Biochemist: The target is a Dabb family protein from Bacillaceae, possibly a single domain of it, and the binder is a nanobody, numbered sequentially along its chain.

Target: MKHQIEHLVFFKFKEGTQEIDKNELVNRFRSLEGNIPGLESVSVGLNTTVEQEFADYEFGMRMLFENREMLAAYQLHPNHLEAVQLVGDIVDDVALVDFEISKL

Starting nanobody: QVQLQESGGGLVQAGGSLRLSCAASGRTSSIRQIGWFRQAPGKEREFVATIYLKSGETYYTDSVKGRFTISRDNAKNTVYLQMNSLKPDDTAVYYCAAHAIYRGDNGGVNIENYWGQGTQVTVSS

Structure prediction before any mutation:
Amino acid sequence: MKHQIEHLVFFKFKEGTQEIDKNELVNRFRSLEGNIPGLESVSVGLNTTVEQEFADYEFGMRMLFENREMLAAYQLHPNHLEAVQLVGDIVDDVALVDFEISKL
Amino acid sequence: QVQLQESGGGLVQAGGSLRLSCAASGRTSSIRQIGWFRQAPGKEREFVATIYLKSGETYYTDSVKGRFTISRDNAKNTVYLQMNSLKPDDTAVYYCAAHAIYRGDNGGVNIENYWGQGTQVTVSS
């Protein structure tokens, strides 16, 4: 059976990171939709949780891949590098969650 | 920094075999996966196969499943692509690629991709 992969990525930004840089990172990841083989959709944005004790991860992203092979290929893709060039400069921590969903 | 060097390309008749090597040097402990892409004349670069170095999990594009096998030798920091039952459609420049994650001196998380120079594989009919 074919299984799609939900790839969830959460970032904490370094203290003092400017909003313009946070929004640039969002825009770089959003622009990947349509430009990566096997990437079916991207949802990405900055955290709007009002309860500050639950808002440590300021950035959230969900990517839906056709299968595990396409997720693995994405991590090697040149456009992946272009999207993540800012990460080392402004991101303090990364959390990842991947899971399978059945394709109907 | 990581450097990748491919070898093993060449000319082979259809039905034949070749083994490509990708030797990694530099900050190799940060590499999570090493894989192969290929680019035929007039076409876009396409994914072929990859291996996660710690788990050993492998993934292949459909057109090579059952014919190509990717493997690793972590002691040598080298990944191999065994290509069997080669077809003329496999003719391309084969590029080794690596995905690395490490924590930098500034405390941030760095995600980097590296590419080799490419090695030509030509399969004659």

Where is the site?

Structural biologist: It covers the target's helical residues from Arg68 to Gly88, with an intervening loop, and a strand carrying Asp92, Asp93 and Val94. All structures here are modeled, and every effect on binding is an estimate that no experiment has tested.

Biochemist: Starting with that nanobody as the working design, how does a variant with lysine in place of both Tyr52 and Arg103 bind?

Structural biologist: Far more weakly, by prediction. Tyr52 in CDR2 lies against the target's Ala72 and hydrogen-bonds to its Gln75, while Arg103 in CDR3 bonds to the target's Asp92 backbone and pairs with Asp93. The variant has no reliable placement, and neither lysine can be blamed separately.

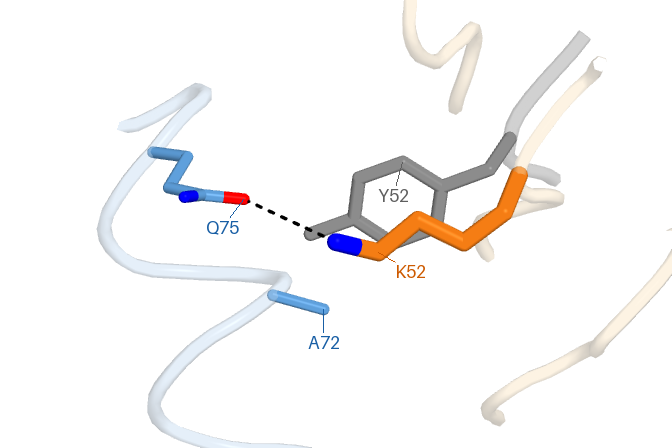
Lysine in place of Tyr52 near Ala72 and Gln75, with the old side chain gray, the new one orange and target residues blue. Dashes in these pictures mark polar contacts in a single prediction; the text follows the consensus of the predictions, so the two can differ.

Biochemist: I can only afford variants that improve binding. Does valine in place of Gln33 qualify?

Structural biologist: It doesn't; predicted binding drops. This CDR1 glutamine hydrogen-bonds to the target's Gln75 and Ala72 backbone and touches Leu76. Valine keeps only the Leu76 contact, and the binder's Tyr52 loses its hold too, suggesting that the glutamine supports its neighbor.

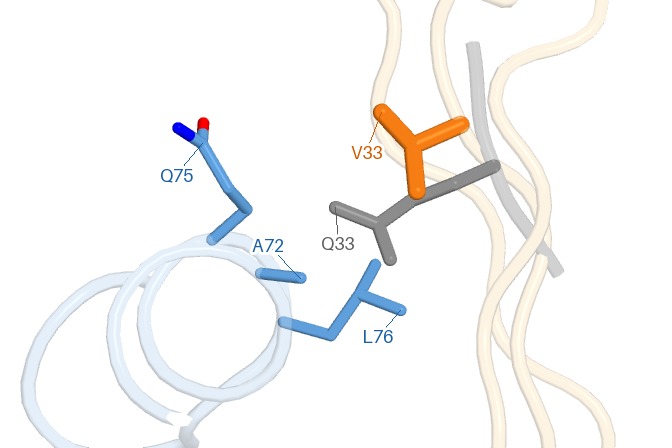
Valine in place of Gln33, beside the target's Ala72, Gln75 and Leu76.

Biochemist: Is valine in place of Ile111 stronger or weaker?

Structural biologist: Neither; it is predicted to be about on par. Shortening this CDR3 side chain keeps the target's Val84 in reach but gives up Val87, apparently at little cost.

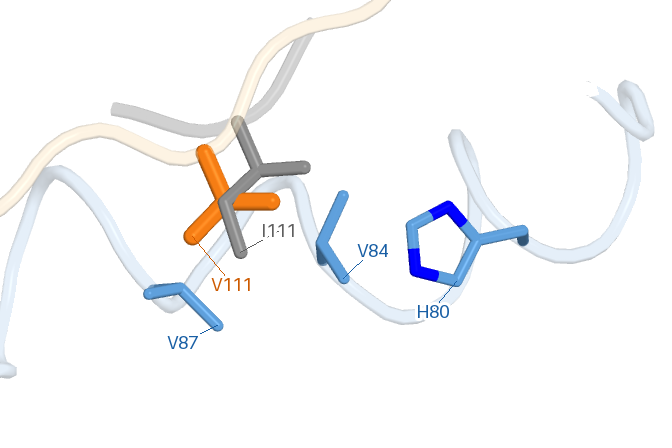
Valine in place of Ile111, with the target's His80, Val84 and Val87.

Biochemist: Describe the variant with tyrosine in place of Asn113.

Structural biologist: It is predicted to bind more tightly and becomes the working design. The CDR3 asparagine bonds to the target's backbone at Gln75 and Leu76. Tyrosine instead hydrogen-bonds to the target's His80 and rests against His80, Leu81 and Val84. Covering that largely nonpolar patch with a ring may outweigh the lost bonds.

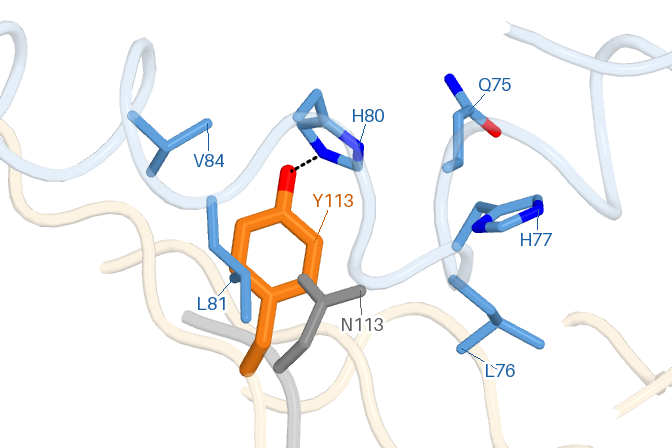
Tyrosine in place of Asn113, among the target's Gln75, Leu76, His77, His80, Leu81 and Val84.

Biochemist: Does methionine in place of Tyr52, with tryptophan in place of Gly107, earn a place in my budget?

Structural biologist: No; predicted binding falls sharply. Methionine lacks the ring and hydroxyl that meet the target's Ala72 and Gln75, and tryptophan adds bulk where CDR3 grazes its Asp92. Either could be responsible, as no dependable complex emerges.

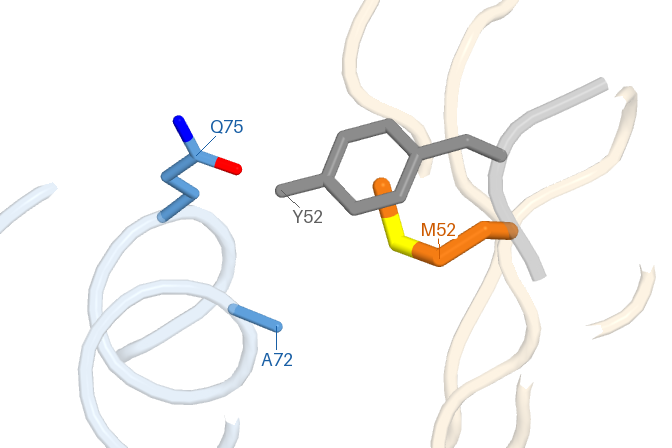
Methionine in place of Tyr52, near the target's Ala72 and Gln75.

Biochemist: Stronger or weaker with arginine in place of Glu57?

Structural biologist: Weaker, in the prediction. Neither residue at this CDR2 position touches the target consistently. The binder's Tyr59 slips off the target's Ala72, but the contacts offer no clear explanation.

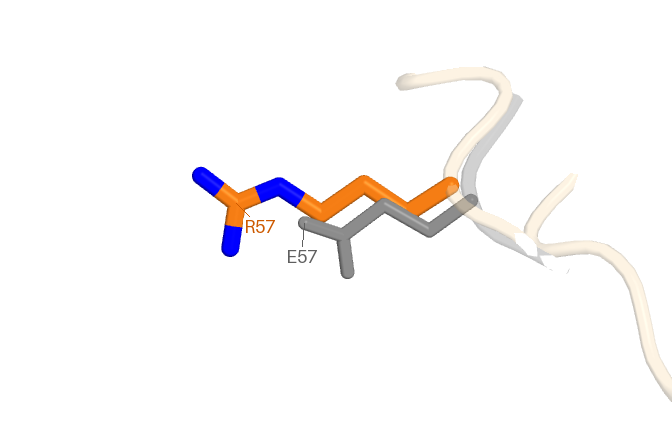
Arginine in place of Glu57, with no target residue close enough to draw.

Biochemist: How does aspartate in place of Arg32 compare?

Structural biologist: It is expected to bind more weakly. The CDR1 arginine only brushes the target's Gln75 and Leu96, and aspartate makes no lasting contact. Reversing the charge near an acidic target might matter, though that is conjecture.

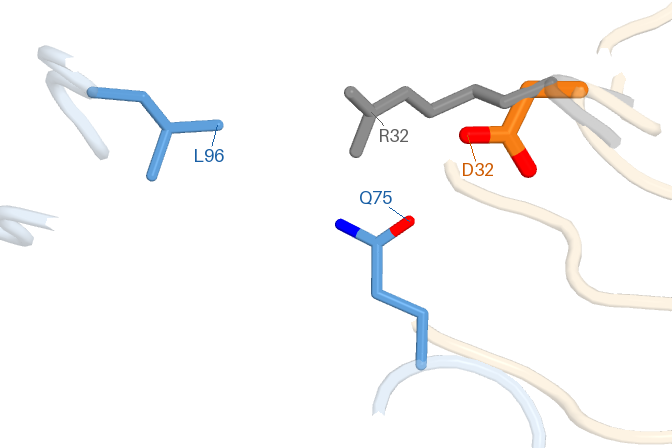
Aspartate in place of Arg32, with the target's Gln75 and Leu96.

Biochemist: Would leucine in place of Gln33 qualify as an improvement?

Structural biologist: It wouldn't; computed binding goes far down. Leucine touches the target's Gln75 and Leu76 but cannot keep the hydrogen bond to Gln75. As with valine, the binder's Tyr52 disengages, and new contacts from its Arg32 and Thr50 seem not to compensate.

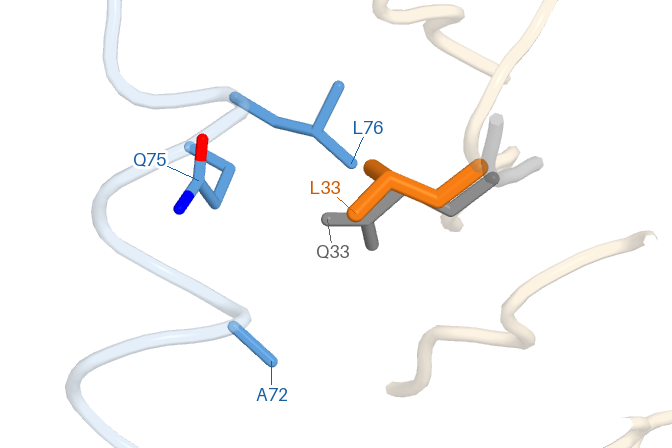
Leucine in place of Gln33, beside the target's Ala72, Gln75 and Leu76.

Biochemist: Is aspartate in place of Gly108, with threonine in place of Val109, stronger or weaker?

Structural biologist: The prediction says weaker. In CDR3, Val109 lies against the target's Asp93 and Val94. Threonine keeps Val94 and hydrogen-bonds to Asp93 and the Asp92 backbone, but the new aspartate brings negative charge close to the target's Asp92. Either repulsion or added polarity could contribute.

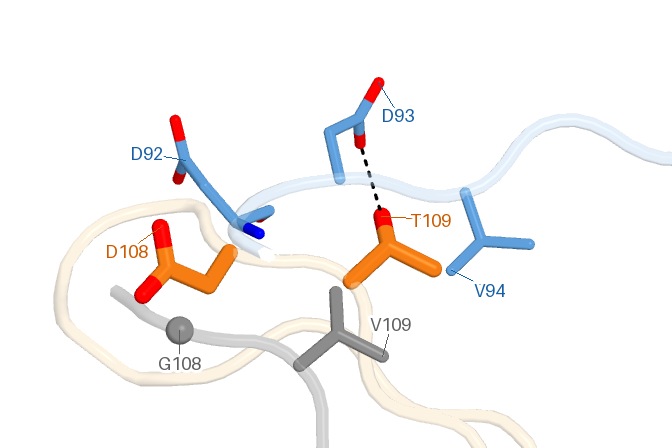
Threonine in place of Val109 and aspartate in place of Gly108, by the target's Asp92, Asp93 and Val94.

Biochemist: Describe glutamate in place of Gln33, with asparagine back in place of Tyr113.

Structural biologist: That variant is modeled to bind more weakly. Glutamate keeps the target's Leu76 but loses the bond to Gln75, while asparagine regains a backbone bond there and gives up the target's Val84. Undoing the tyrosine might alone explain the decline.

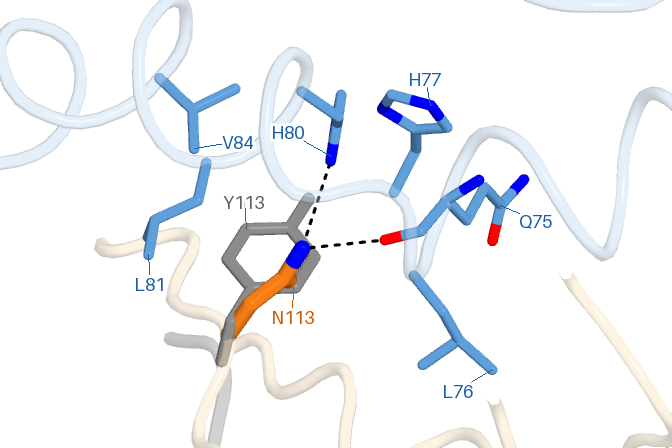
Asparagine in place of Tyr113, among the target's Gln75, Leu76, His77, His80, Leu81 and Val84.

Biochemist: Is aspartate in place of Glu112, again with asparagine in place of Tyr113, worth my budget?

Structural biologist: No; predicted binding is flat. Glu112 has no regular partner, and aspartate only skims the target's Leu81. Asparagine, however, bonds to the target's backbone at Gln75, Leu76 and His77. In this combination, polar bonds may stand in for the ring. Tyr113 stays.

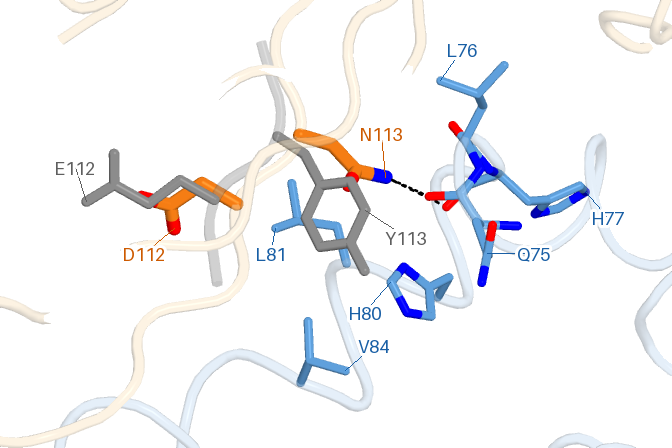
Asparagine in place of Tyr113 and aspartate in place of Glu112, near the target's Gln75, Leu76, His77, His80, Leu81 and Val84.

Biochemist: Stronger or weaker with histidine in place of Gly107 and valine in place of Ile111?

Structural biologist: About level, by prediction. Histidine grazes the target's Asp92, as glycine does, and also Lys14. Valine preserves isoleucine's contact with the target's Val84, so little changes at either position.

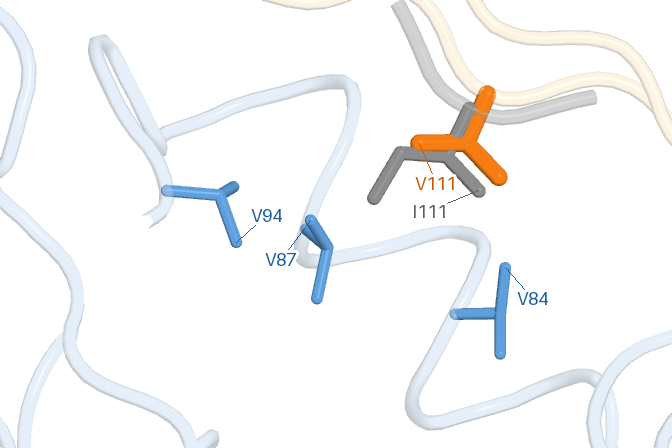
Valine in place of Ile111, with the target's Val84, Val87 and Val94.

Biochemist: How does threonine in place of Val109 bind on its own?

Structural biologist: Far more weakly, in the model. Packing against the target's Asp93 and Val94 gives way to backbone hydrogen bonds, and the binder's Arg103 loses its salt bridge to Asp93. This position seems to prefer a nonpolar side chain. The loss exceeds that seen with Asp108 present, so that aspartate cannot simply be called harmful.

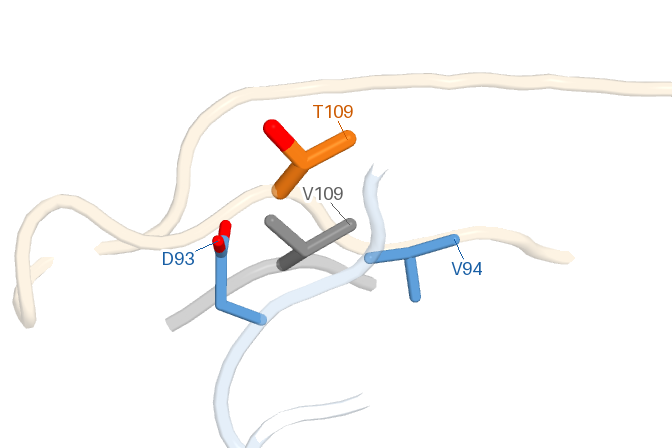
Threonine in place of Val109 near the target's Asp93 and Val94, with the old binder laid onto the new pose.

Biochemist: Does aspartate in place of Gly56, with phenylalanine in place of Val109, qualify?

Structural biologist: It qualifies; predicted binding rises, and both substitutions enter the working design. Position 56 in CDR2 stays clear of the target. Phenylalanine keeps the target's Val94 and trades Asp93 for Val91, a better chemical match for a ring. The binder's Asp62 also gains a salt bridge to the target's Lys2. The ring is a plausible cause, but its effect isn't isolated.

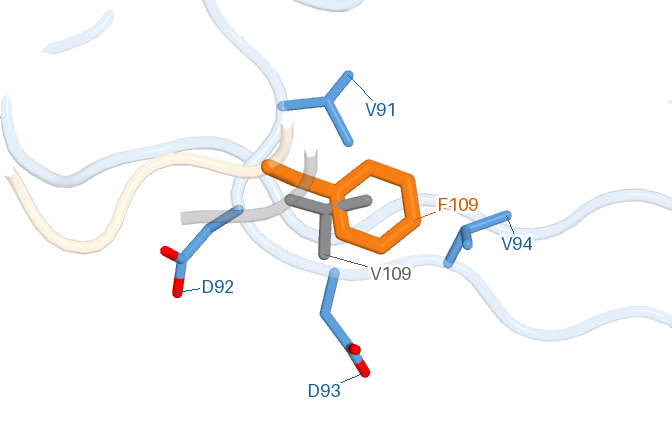
Phenylalanine in place of Val109, with the target's Val91, Asp92, Asp93 and Val94.

Biochemist: Is tryptophan in place of Gln33, with histidine in place of Arg103, stronger or weaker?

Structural biologist: Much weaker, as computed. Tryptophan extends glutamine's contact with the target's Leu76 to Ala72 and Gln75, but the binder's Tyr52 lets go again. Histidine, shorter and mostly neutral, forfeits arginine's salt bridges to the target's Asp92 and Asp93. Both may hurt.

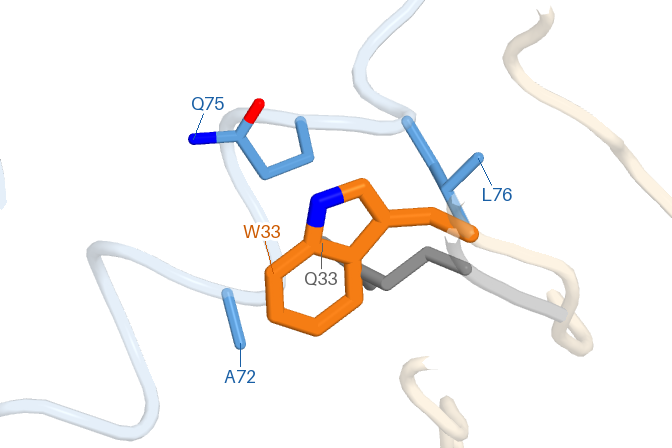
Tryptophan in place of Gln33, beside the target's Ala72, Gln75 and Leu76.

Biochemist: Describe the variant with phenylalanine in place of Ala97.

Structural biologist: Its predicted binding is far weaker. Alanine, at the base of CDR3, already touches the target's Leu76, so a ring probably has no room. With no trustworthy pose for the variant, that remains an inference.

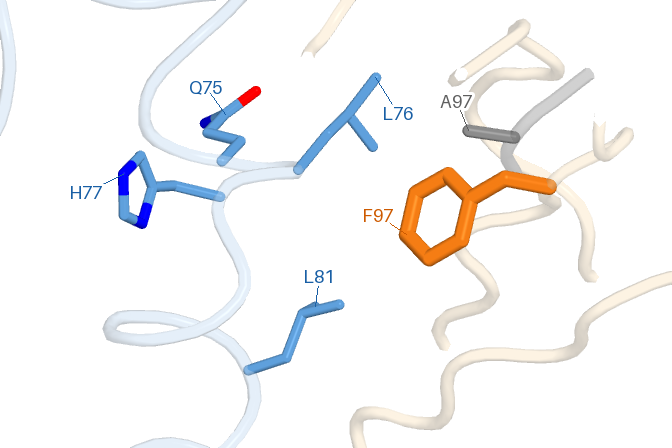
Phenylalanine in place of Ala97, near the target's Gln75, Leu76, His77 and Leu81.

Biochemist: Can I justify arginine in place of His99, with proline in place of Ile111?

Structural biologist: You can; predicted binding goes up, and both are carried forward. In CDR3, arginine keeps histidine's bond to the target's Gln75 backbone while releasing Leu76, and proline adds the target's Val87 to Val84. The binder's Gln33 gains bonds to the target's backbone at Ala72 and Leu76. Proline may stiffen the loop, though the two effects cannot be separated.

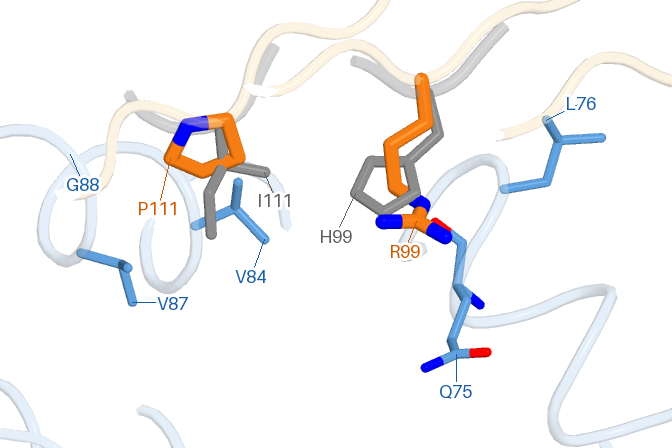
Proline in place of Ile111 and arginine in place of His99, with the target's Gln75, Leu76, Val84, Val87 and Gly88.

Biochemist: Stronger or weaker with serine in place of Ala97 and glutamine in place of Arg99?

Structural biologist: Far weaker, by prediction. Serine still meets the target's Leu76 but brings a hydroxyl to a greasy contact. Glutamine touches the target's Gln75 without arginine's backbone bond, and the binder's Gln33 loses its bond to Leu76. Either substitution could be at fault.

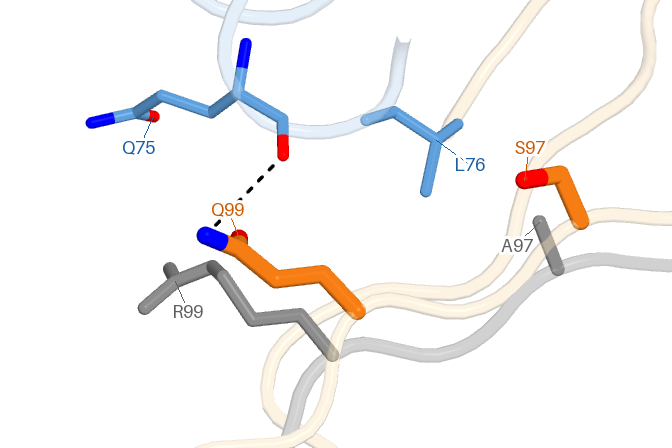
Glutamine in place of Arg99 and serine in place of Ala97, by the target's Gln75 and Leu76.

Biochemist: Which design comes out best overall?

Structural biologist: The one carrying Asp56, Arg99, Phe109, Pro111 and Tyr113. It has a confidently modeled interface and is predicted to bind far better than the starting nanobody.

Its sequence is: QVQLQESGGGLVQAGGSLRLSCAASGRTSSIRQIGWFRQAPGKEREFVATIYLKSDETYYTDSVKGRFTISRDNAKNTVYLQMNSLKPDDTAVYYCAARAIYRGDNGGFNPEYYWGQGTQVTVSS

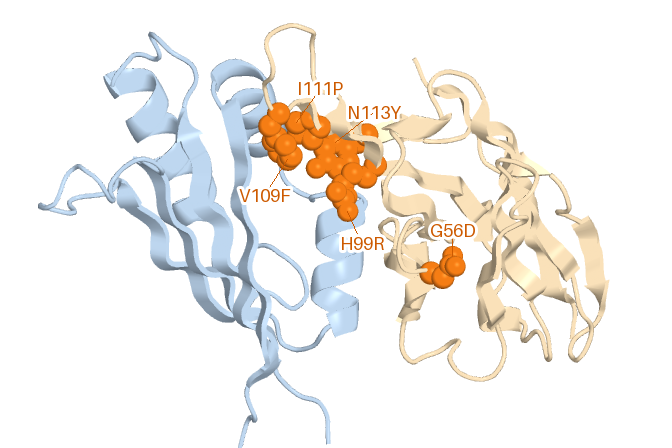
The final complex, with the target pale blue, the binder pale orange and side chains that differ from the start as orange spheres.

Biochemist: So what does this target want from a binder?

Structural biologist: Around the target's Ala72, Gln75 and Leu76, the predictions favor hydrogen-bonding side chains, namely the binder's Gln33, Tyr52 and Arg99, with a small nonpolar Ala97 against Leu76. Across the target's Val84, Val87 and Val94, they favor nonpolar cover from Tyr113, Pro111 and Phe109. The target's Asp93 suits a long, positive partner such as Arg103. Among these, only positions 33, 97, 109, 111 and 113 have single substitutions behind them.

The predictions argue against hydrophobic replacements at binder position 33, bulk at 97, threonine at 109 and charge reversals at 32 or 57. They also discourage extra contacts that come at the expense of Tyr52's hold on the helix.